# Mutating a minibinder against an Anoxybacillus sulfur transfer protein

The target is an Anoxybacillus sulfur transfer protein involved in thiamine biosynthesis.

Target sequence: MRCIINGEMIDLPAHIRTVAQLLHHFHIHEKIAIVEINMEIIPKAHYGHKQIADGDRIEIVHFVGGG

Starting binder sequence: PLSAPERFLEIAERKFPEVMRAMGGDLAEITDELSRGLFGRLREIVRENRDSLEGAIEKVRRELRRVAEEKLKSLPAKAALEMVYASAVRELRQ

In silico complex, binder last:
């Protein structure tokens, strides 16, 4: 599956199906991330079941503390 | 007619409640008073930078980061303000 993520074309492993799995793949904690897919802001409560489709345009914003 | 910087801010003002709703109760520290003061300052920035979209965008981003660091304690709230900015930039350029 191939998506545009933060402006970059990314090939994703076949087991990545949900927003939660996508965030885990990039080592991003769900609690600190906001996700937009195809210009739709995804409610945080939906991360566990919101599915990702081939060709999706995905934007992820998050902040991390030091260490 | 609205300049490009003014259109950018109009989009951001529309995106703000969308992001707030998506995050649910995680953003309780963002109040109506804070958001009104914030967008009042953002309008001034845009007015002062009507001739340079990139300059206006940069200064708006800087102000959003300043508010997040000074007024907001949680990382979700900081990410929410950054998403408002980023989503508005993308929509304007679309």
């Amino acid at each position: 599956m191939r998506c545009i993520i933060n402006g970059e074309m990314i090939d994703l492993p076949a087991h990545i199906r949900t927003v939660a799995q996508l965030l885990h793949h990039f080592h991003i904690h769900e609690k600190i991330a906001i996700v937009e897919i195809n210009m739709e802001i995804i409610p945080k409560a939906h991360y566990g079941h919101k599915q990702i489709a081939d060709g999706d345009r995905i934007e992820i914003v998050h902040f991390v503390g030091g260490g | 007619p609205l300049s490009a910087p003014e259109r950018f801010l109009e989009i951001a003002e529309r995106k703000f409640p969308e992001v707030m709703r998506a995050m649910g109760g995680d953003l309780a520290e963002i109040t109506d008073e804070l958001s009104r003061g914030l967008f009042g300052r953002l309008r001034e920035i845009v007015r002062e930078n009507r001739d340079s979209l990139e300059g206006a965008i940069e200064k708006v981003r800087r102000e959003l980061r300043r508010v997040a660091e000074e007024k907001l304690k949680s990382l979700p709230a900081k990410a929410a303000l950054e998403m408002v900015y980023a989503s508005a930039v993308r929509e304007l350029r679309q």

All structures and binding outcomes here are computational predictions, and none has been measured.

## Design 1: Ala22Asp

Up, down or flat: where does predicted binding go with Ala22Asp in the starting binder, the first parent?

Result: Down, sharply. In the parent, Ala22 of helix 1 forms a backbone-to-backbone hydrogen bond with target Lys44. With aspartate, the binder cannot be placed reliably on the target. A backbone bond brings the chains close, which may leave little room for a larger side chain.

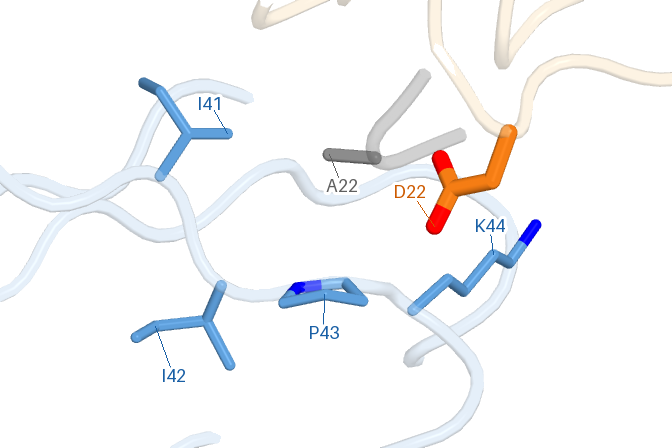
Ala22Asp laid onto the parent's pose, with the old side chain gray, the new one orange, and target Ile41, Ile42, Pro43 and Lys44 blue. These views use one predicted model apiece and draw its polar contacts as dashes; the description keeps to bonds found in a majority of the models.

## Design 2: Ala22Ile

Is Ala22Ile predicted to make the binder less effective?

Result: Yes, far less effective. The hydrogen bond to target Lys44 again gives way to an uncertain docking. Since a hydrophobic replacement fares as badly as a charged one, size is a likelier cause than charge. Alanine stays.

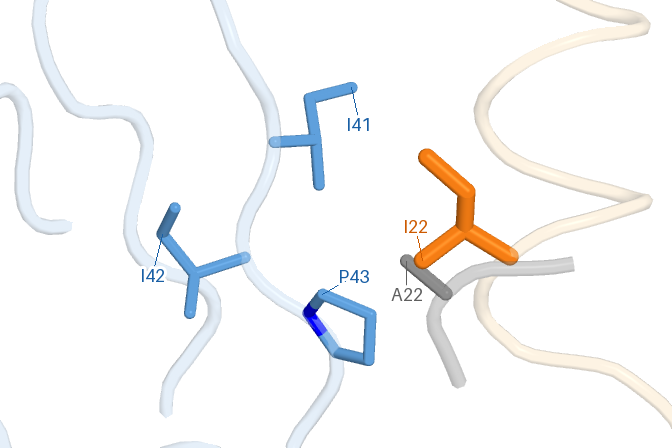
Ala22Ile beside target Ile41, Ile42 and Pro43.

## Design 3: Ala79Val/Arg90Lys

Is the effect of Ala79Val/Arg90Lys on modelled affinity enhancing, neutral or detrimental?

Result: Strongly detrimental. On the parent's helix 4, Ala79 rests against target Ile34, while Arg90 forms salt bridges with target Glu36 and Glu59 and touches Met39. The variant has no dependable binding mode. Valine adds branched bulk, and lysine keeps the charge but lacks arginine's broad guanidinium group. Either could be responsible, and neither is kept.

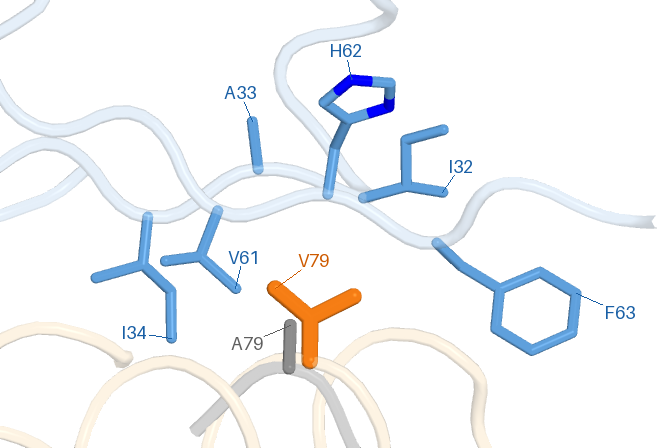
Ala79Val with nearby target residues, including Ile34, Val61 and Phe63.

## Design 4: Leu75Trp/Glu82Tyr

Is Leu75Trp/Glu82Tyr predicted to be an improvement on the parent?

Result: No, a large step backward. In the parent's helix 4, Leu75 lies against target Ile32 and Phe63, and Glu82 against target Val61. With two large aromatic side chains, no convincing complex emerges. They may overfill this hydrophobic patch, though their separate effects are unknown.

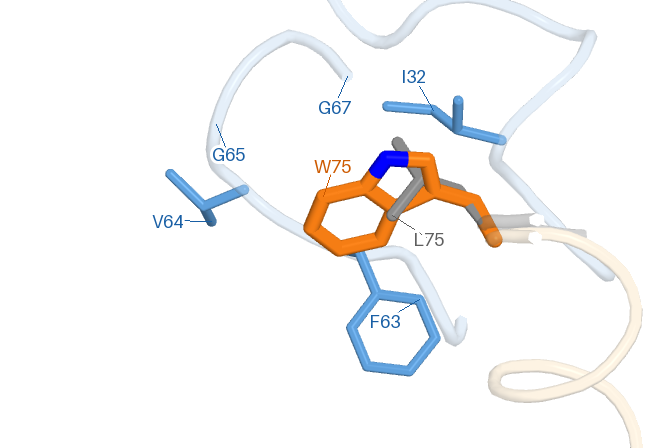
Leu75Trp near target Ile32, Phe63 and Val64.

## Design 5: Arg90Gln

Does Arg90Gln send computed binding up or down, or leave it flat?

Result: Down. Glutamine still touches target Met39 but loses arginine's salt bridges to target Glu36 and Glu59. The bridge from binder Asp26, in helix 2, to target Lys44 also disappears. A neutral amide is probably a poorer partner for the paired carboxylates, and the parent keeps arginine.

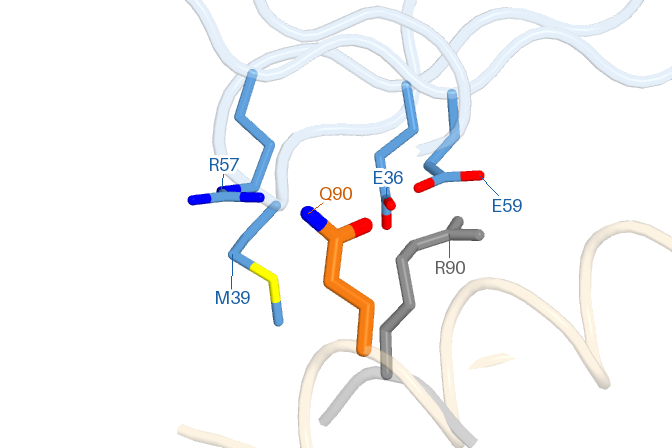
Arg90Gln with target Glu36, Met39, Arg57 and Glu59.

## Design 6: Pro76Arg/Ala79Trp

Is the binder expected to be less effective with Pro76Arg/Ala79Trp?

Result: Yes, much less effective. In the parent's helix 4, Pro76 only grazes target Lys31, Ile34 and Lys44, and Ala79 meets target Ile34. The variant's placement is uncertain. Arginine could be repelled by the lysines, or tryptophan could be too bulky, but this pairing cannot tell the two apart.

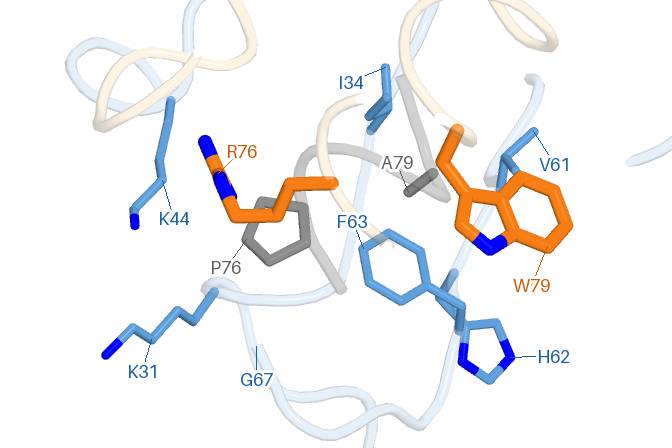
Pro76Arg/Ala79Trp among target residues including Lys31, Ile34, Lys44 and Phe63.

## Design 7: Leu92Val

How would you classify Leu92Val for predicted affinity: enhancing, neutral or detrimental?

Result: Detrimental. Neither leucine nor valine at this helix 4 position makes lasting contact with the target, so the contacts do not explain the loss. Valine's lower tendency to form helices is one possible cause. The parent is unchanged.

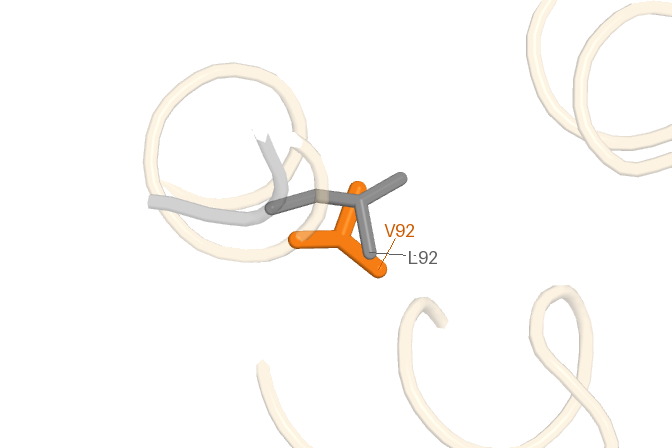
Leu92Val, with no target residue close enough to be drawn.

## Design 8: Glu82Ala/Met83Asn

Do the predictions make Glu82Ala/Met83Asn an improvement on the parent?

Result: No, a major step backward. In the parent, Glu82 touches target Val61, while its helix 4 neighbor Met83 nestles among target Ile34, Val35, Glu36, Ile41 and Val61. The variant finds no reliable fit. Short, polar asparagine seems ill suited to that largely hydrophobic site, although this design alone cannot assign the blame.

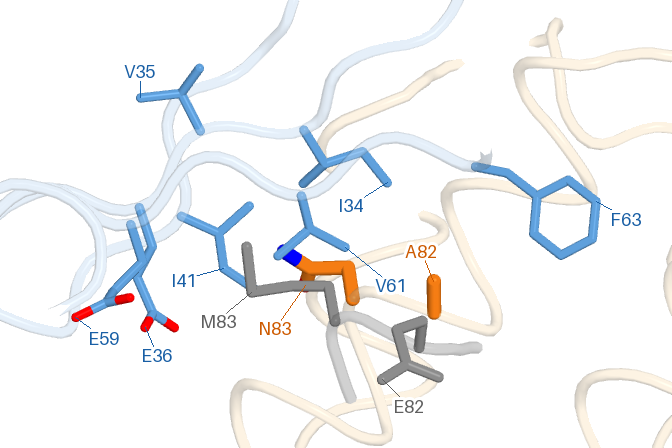
Glu82Ala/Met83Asn facing target Ile34, Glu36, Ile41, Val61 and Phe63.

## Design 9: Ser87Gln

Up, down or flat: what does Ser87Gln do to modelled binding?

Result: Down, by a wide margin. Ser87, in helix 4, hydrogen-bonds to target Glu36, and with glutamine the complex is no longer well defined. Glutamine can also donate hydrogen bonds, so its extra length may be the problem. The starting binder remains the parent.

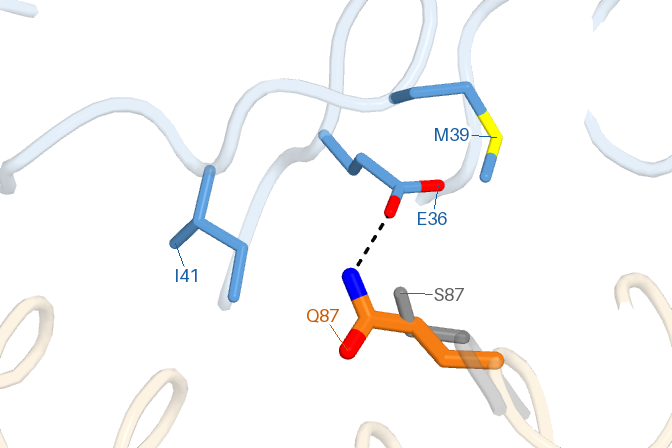
Ser87Gln beside target Glu36, Met39 and Ile41.

## Design 10: Glu82Ala

Does Glu82Ala alone render the binder less effective in the predictions?

Result: No, more effective. Where glutamate touches target Val61, alanine contacts target Phe63, and binder Lys15 gains a salt bridge to target Glu36. Removing a charge from beside a hydrophobic surface plausibly lowers the cost of shedding water. This also points to Met83Asn as the damaging mutation in design 8. The Glu82Ala design becomes the parent.

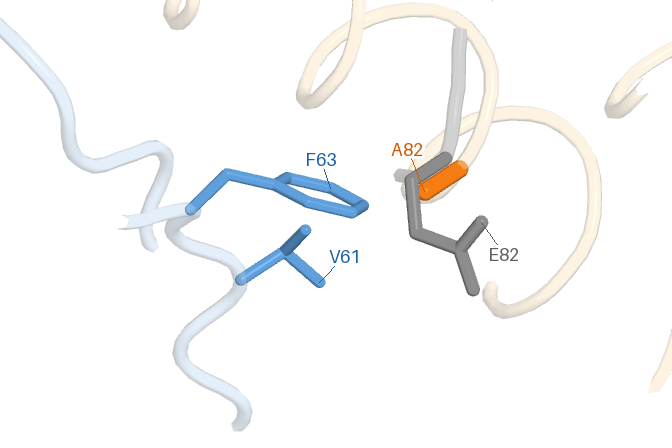
Glu82Ala with target Val61 and Phe63.

## Design 11: Met23Gln/Pro76Leu

Is Met23Gln/Pro76Leu enhancing, neutral or detrimental to computed affinity?

Result: Enhancing. In helix 1, Met23 leans on target Ile34 and Lys44; glutamine keeps the Ile34 contact and hydrogen-bonds to Lys44. In helix 4, Pro76 only brushes target Lys31, Ile32 and Ile34, whereas leucine settles against both isoleucines.

The salt bridges from binder Lys15 to target Glu36 and from binder Asp26 to target Lys44 are lost. The new hydrogen bond and hydrophobic contact may outweigh them, but neither mutation can be credited alone. Both join Glu82Ala in the new parent.

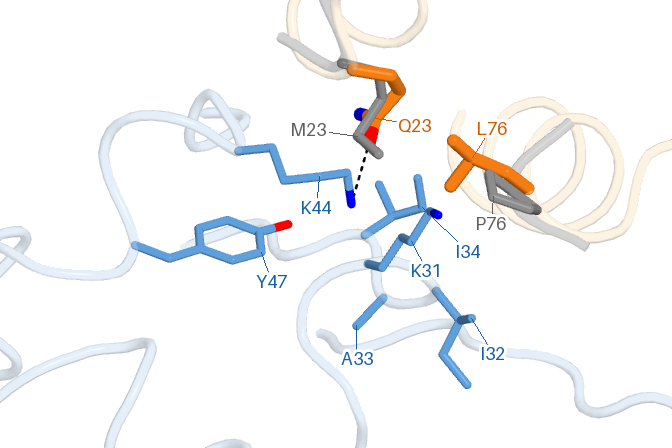
Met23Gln/Pro76Leu near target Lys31, Ile32, Ile34 and Lys44.

## Design 12: Lys78Gly/Met83Phe

Is Lys78Gly/Met83Phe expected to improve on this parent?

Result: No, it is a long step backward. The parent's Lys78, in helix 4, lies along target Phe63, and its Met83 contacts target Ile34, Glu36, Ile41, Glu59 and Val61. The variant cannot be docked with confidence. Glycine removes a side chain and may loosen the helix, while rigid phenylalanine may not fit where flexible methionine does. Neither is carried forward.

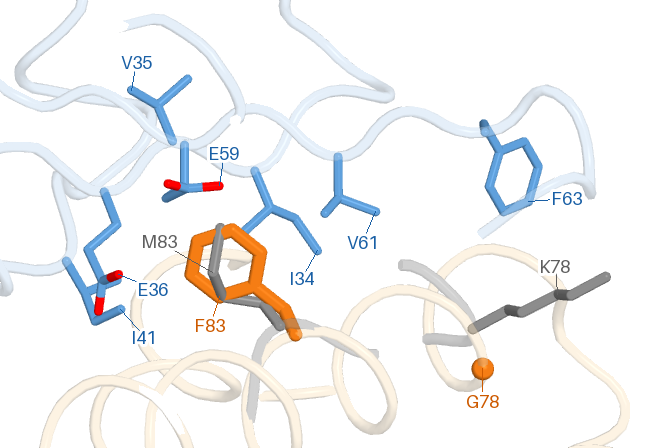
Lys78Gly/Met83Phe opposite target residues including Ile34, Ile41, Val61 and Phe63.

## Design 13: Ala22Lys/Ser87Tyr

With Ala22Lys/Ser87Tyr, is predicted binding up, down or flat?

Result: Down, steeply. In this parent, Ala22 touches target Pro43 as well as bonding to the Lys44 backbone, and Ser87 still bonds to target Glu36. The variant has no trustworthy bound arrangement. Both mutations enlarge small residues that sit close to the target, so crowding at either site is plausible.

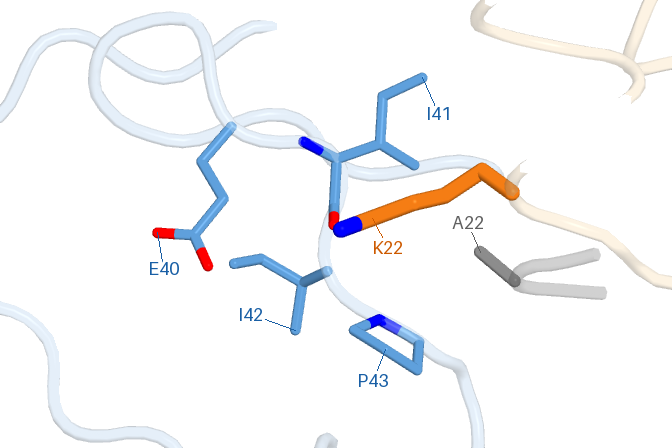
Ala22Lys beside target Glu40, Ile41, Ile42 and Pro43.

## Design 14: Ser87Leu

Does Ser87Leu leave the modelled binder less effective?

Result: Yes, far less effective. Leucine's side chain cannot replace serine's hydrogen bond to target Glu36, and the binder's position becomes unclear. Together with Ser87Gln, this suggests that the site favors a side chain that is small as well as polar. Serine stays.

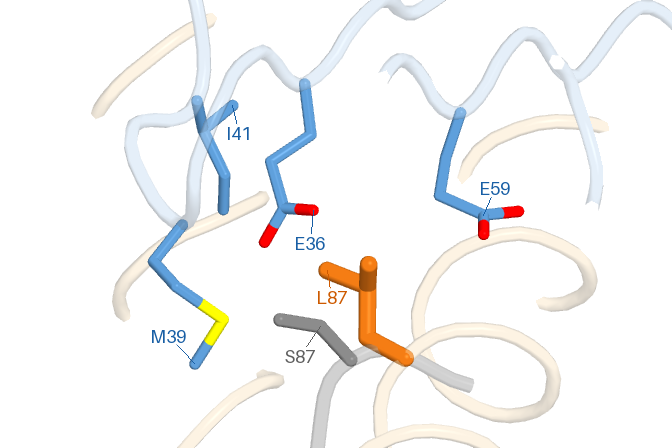
Ser87Leu with target Glu36, Met39, Ile41 and Glu59.

## Design 15: Lys78Arg/Ala86Asp

Which describes the predicted effect of Lys78Arg/Ala86Asp on affinity: enhancing, neutral or detrimental?

Result: Highly detrimental. In the parent's helix 4, Lys78 contacts target Phe63, while Ala86 has no consistent partner on the target. The variant yields no credible complex. Arginine is a conservative change, whereas aspartate adds negative charge near the binder residues that engage target Glu36 and Glu59. Repulsion is possible, but neither mutation is tested alone.

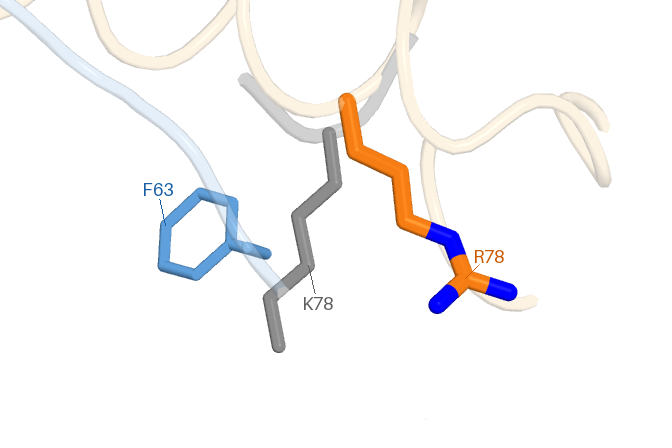
Lys78Arg laid onto the parent's pose, with target Phe63.

## Design 16: Ala79Tyr

Would you expect Ala79Tyr to be predicted as an improvement on the parent?

Result: No, a step backward. Ala79 fits against target Ile34, Val61 and Phe63. Tyrosine keeps the latter two, touches target His62 and hydrogen-bonds to its backbone, but gives up Ile34. Binder Leu75 also loses target Val64, and binder Lys78 loses target Phe63.

Meanwhile, binder Lys15 gains a salt bridge to target Glu36 and a hydrogen bond to the target Met39 backbone, and binder Asp26 again pairs with target Lys44. The added polar bonds apparently do not repay the disturbed hydrophobic packing. Alanine stays.

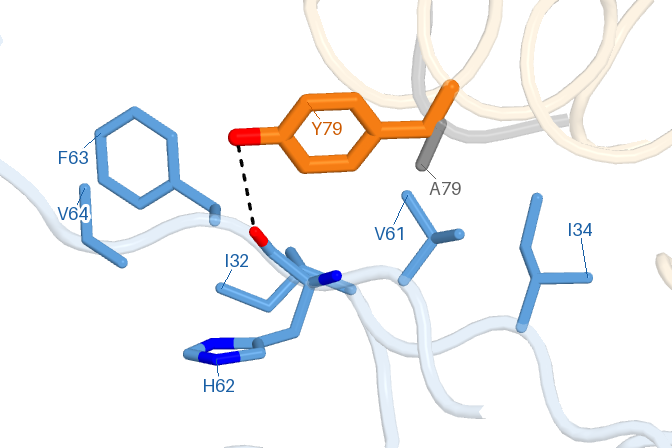
Ala79Tyr among target residues including Ile34, Val61, His62 and Phe63.

## Design 17: Ala22Met

Up, down or flat: how does Ala22Met move computed binding?

Result: Down, a long way. Methionine preserves alanine's contact with target Pro43 and its backbone bond to target Lys44, and also reaches target Ile41. Binder Asp26 regains its bridge to that lysine and binder Leu75 meets target Ile32, but binder Gln23 loses its hydrogen bond to target Lys44.

These contacts do not readily explain so large a drop. A longer side chain may shift helix 1, which would agree with the other replacements at position 22. The mutation is not kept.

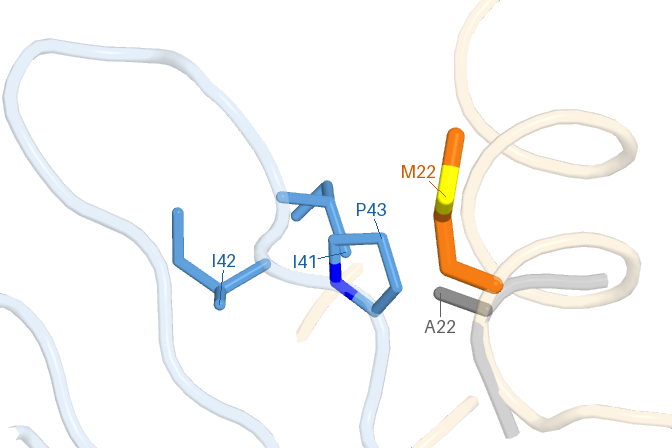
Ala22Met beside target Ile41, Ile42 and Pro43.

## The best design: Met23Gln/Pro76Leu/Glu82Ala

Design 11 is the best overall. It is predicted to bind far better than the starting binder, and its interface is modelled with confidence.

Final sequence: PLSAPERFLEIAERKFPEVMRAQGGDLAEITDELSRGLFGRLREIVRENRDSLEGAIEKVRRELRRVAEEKLKSLLAKAALAMVYASAVRELRQ

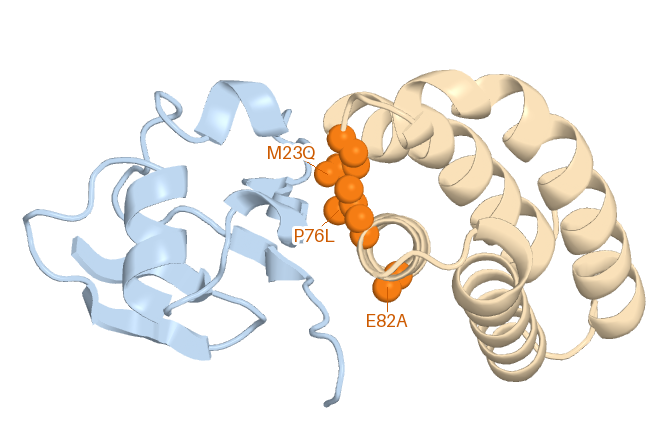
The whole final complex, with the target pale blue, the binder pale orange, and the Met23Gln/Pro76Leu/Glu82Ala side chains as orange spheres.

## What this target wants from a binder

The predictions favor a largely nonpolar face on helix 4 against target Ile32, Ile34, Ile41, Val61, Phe63 and Val64. Flexible Met83 sits at its center, supported by Leu75, Leu76, the long side chain of Lys78, and small alanines at 79 and 82. Farther along, the favored residues are polar: Ser87 hydrogen-bonds to target Glu36, and positively charged Arg90 bridges target Glu36 and Glu59.

On helix 1, Val19 covers target Ile41, and a small Ala22 sits by target Pro43 while bonding to the Lys44 backbone. Binder Gln23 adds a hydrogen bond to that lysine, though its benefit is seen only together with Leu76.

The predictions argue against enlarging binder positions 22 or 87, putting a bulky ring at 79, making 83 short and polar, or removing the charge at 90. Even Leu92, away from the target, is better left as leucine than changed to valine. Extra salt bridges from binder Lys15 or Asp26 do not ensure better predicted binding, and appear to matter less than a close, uncrowded fit.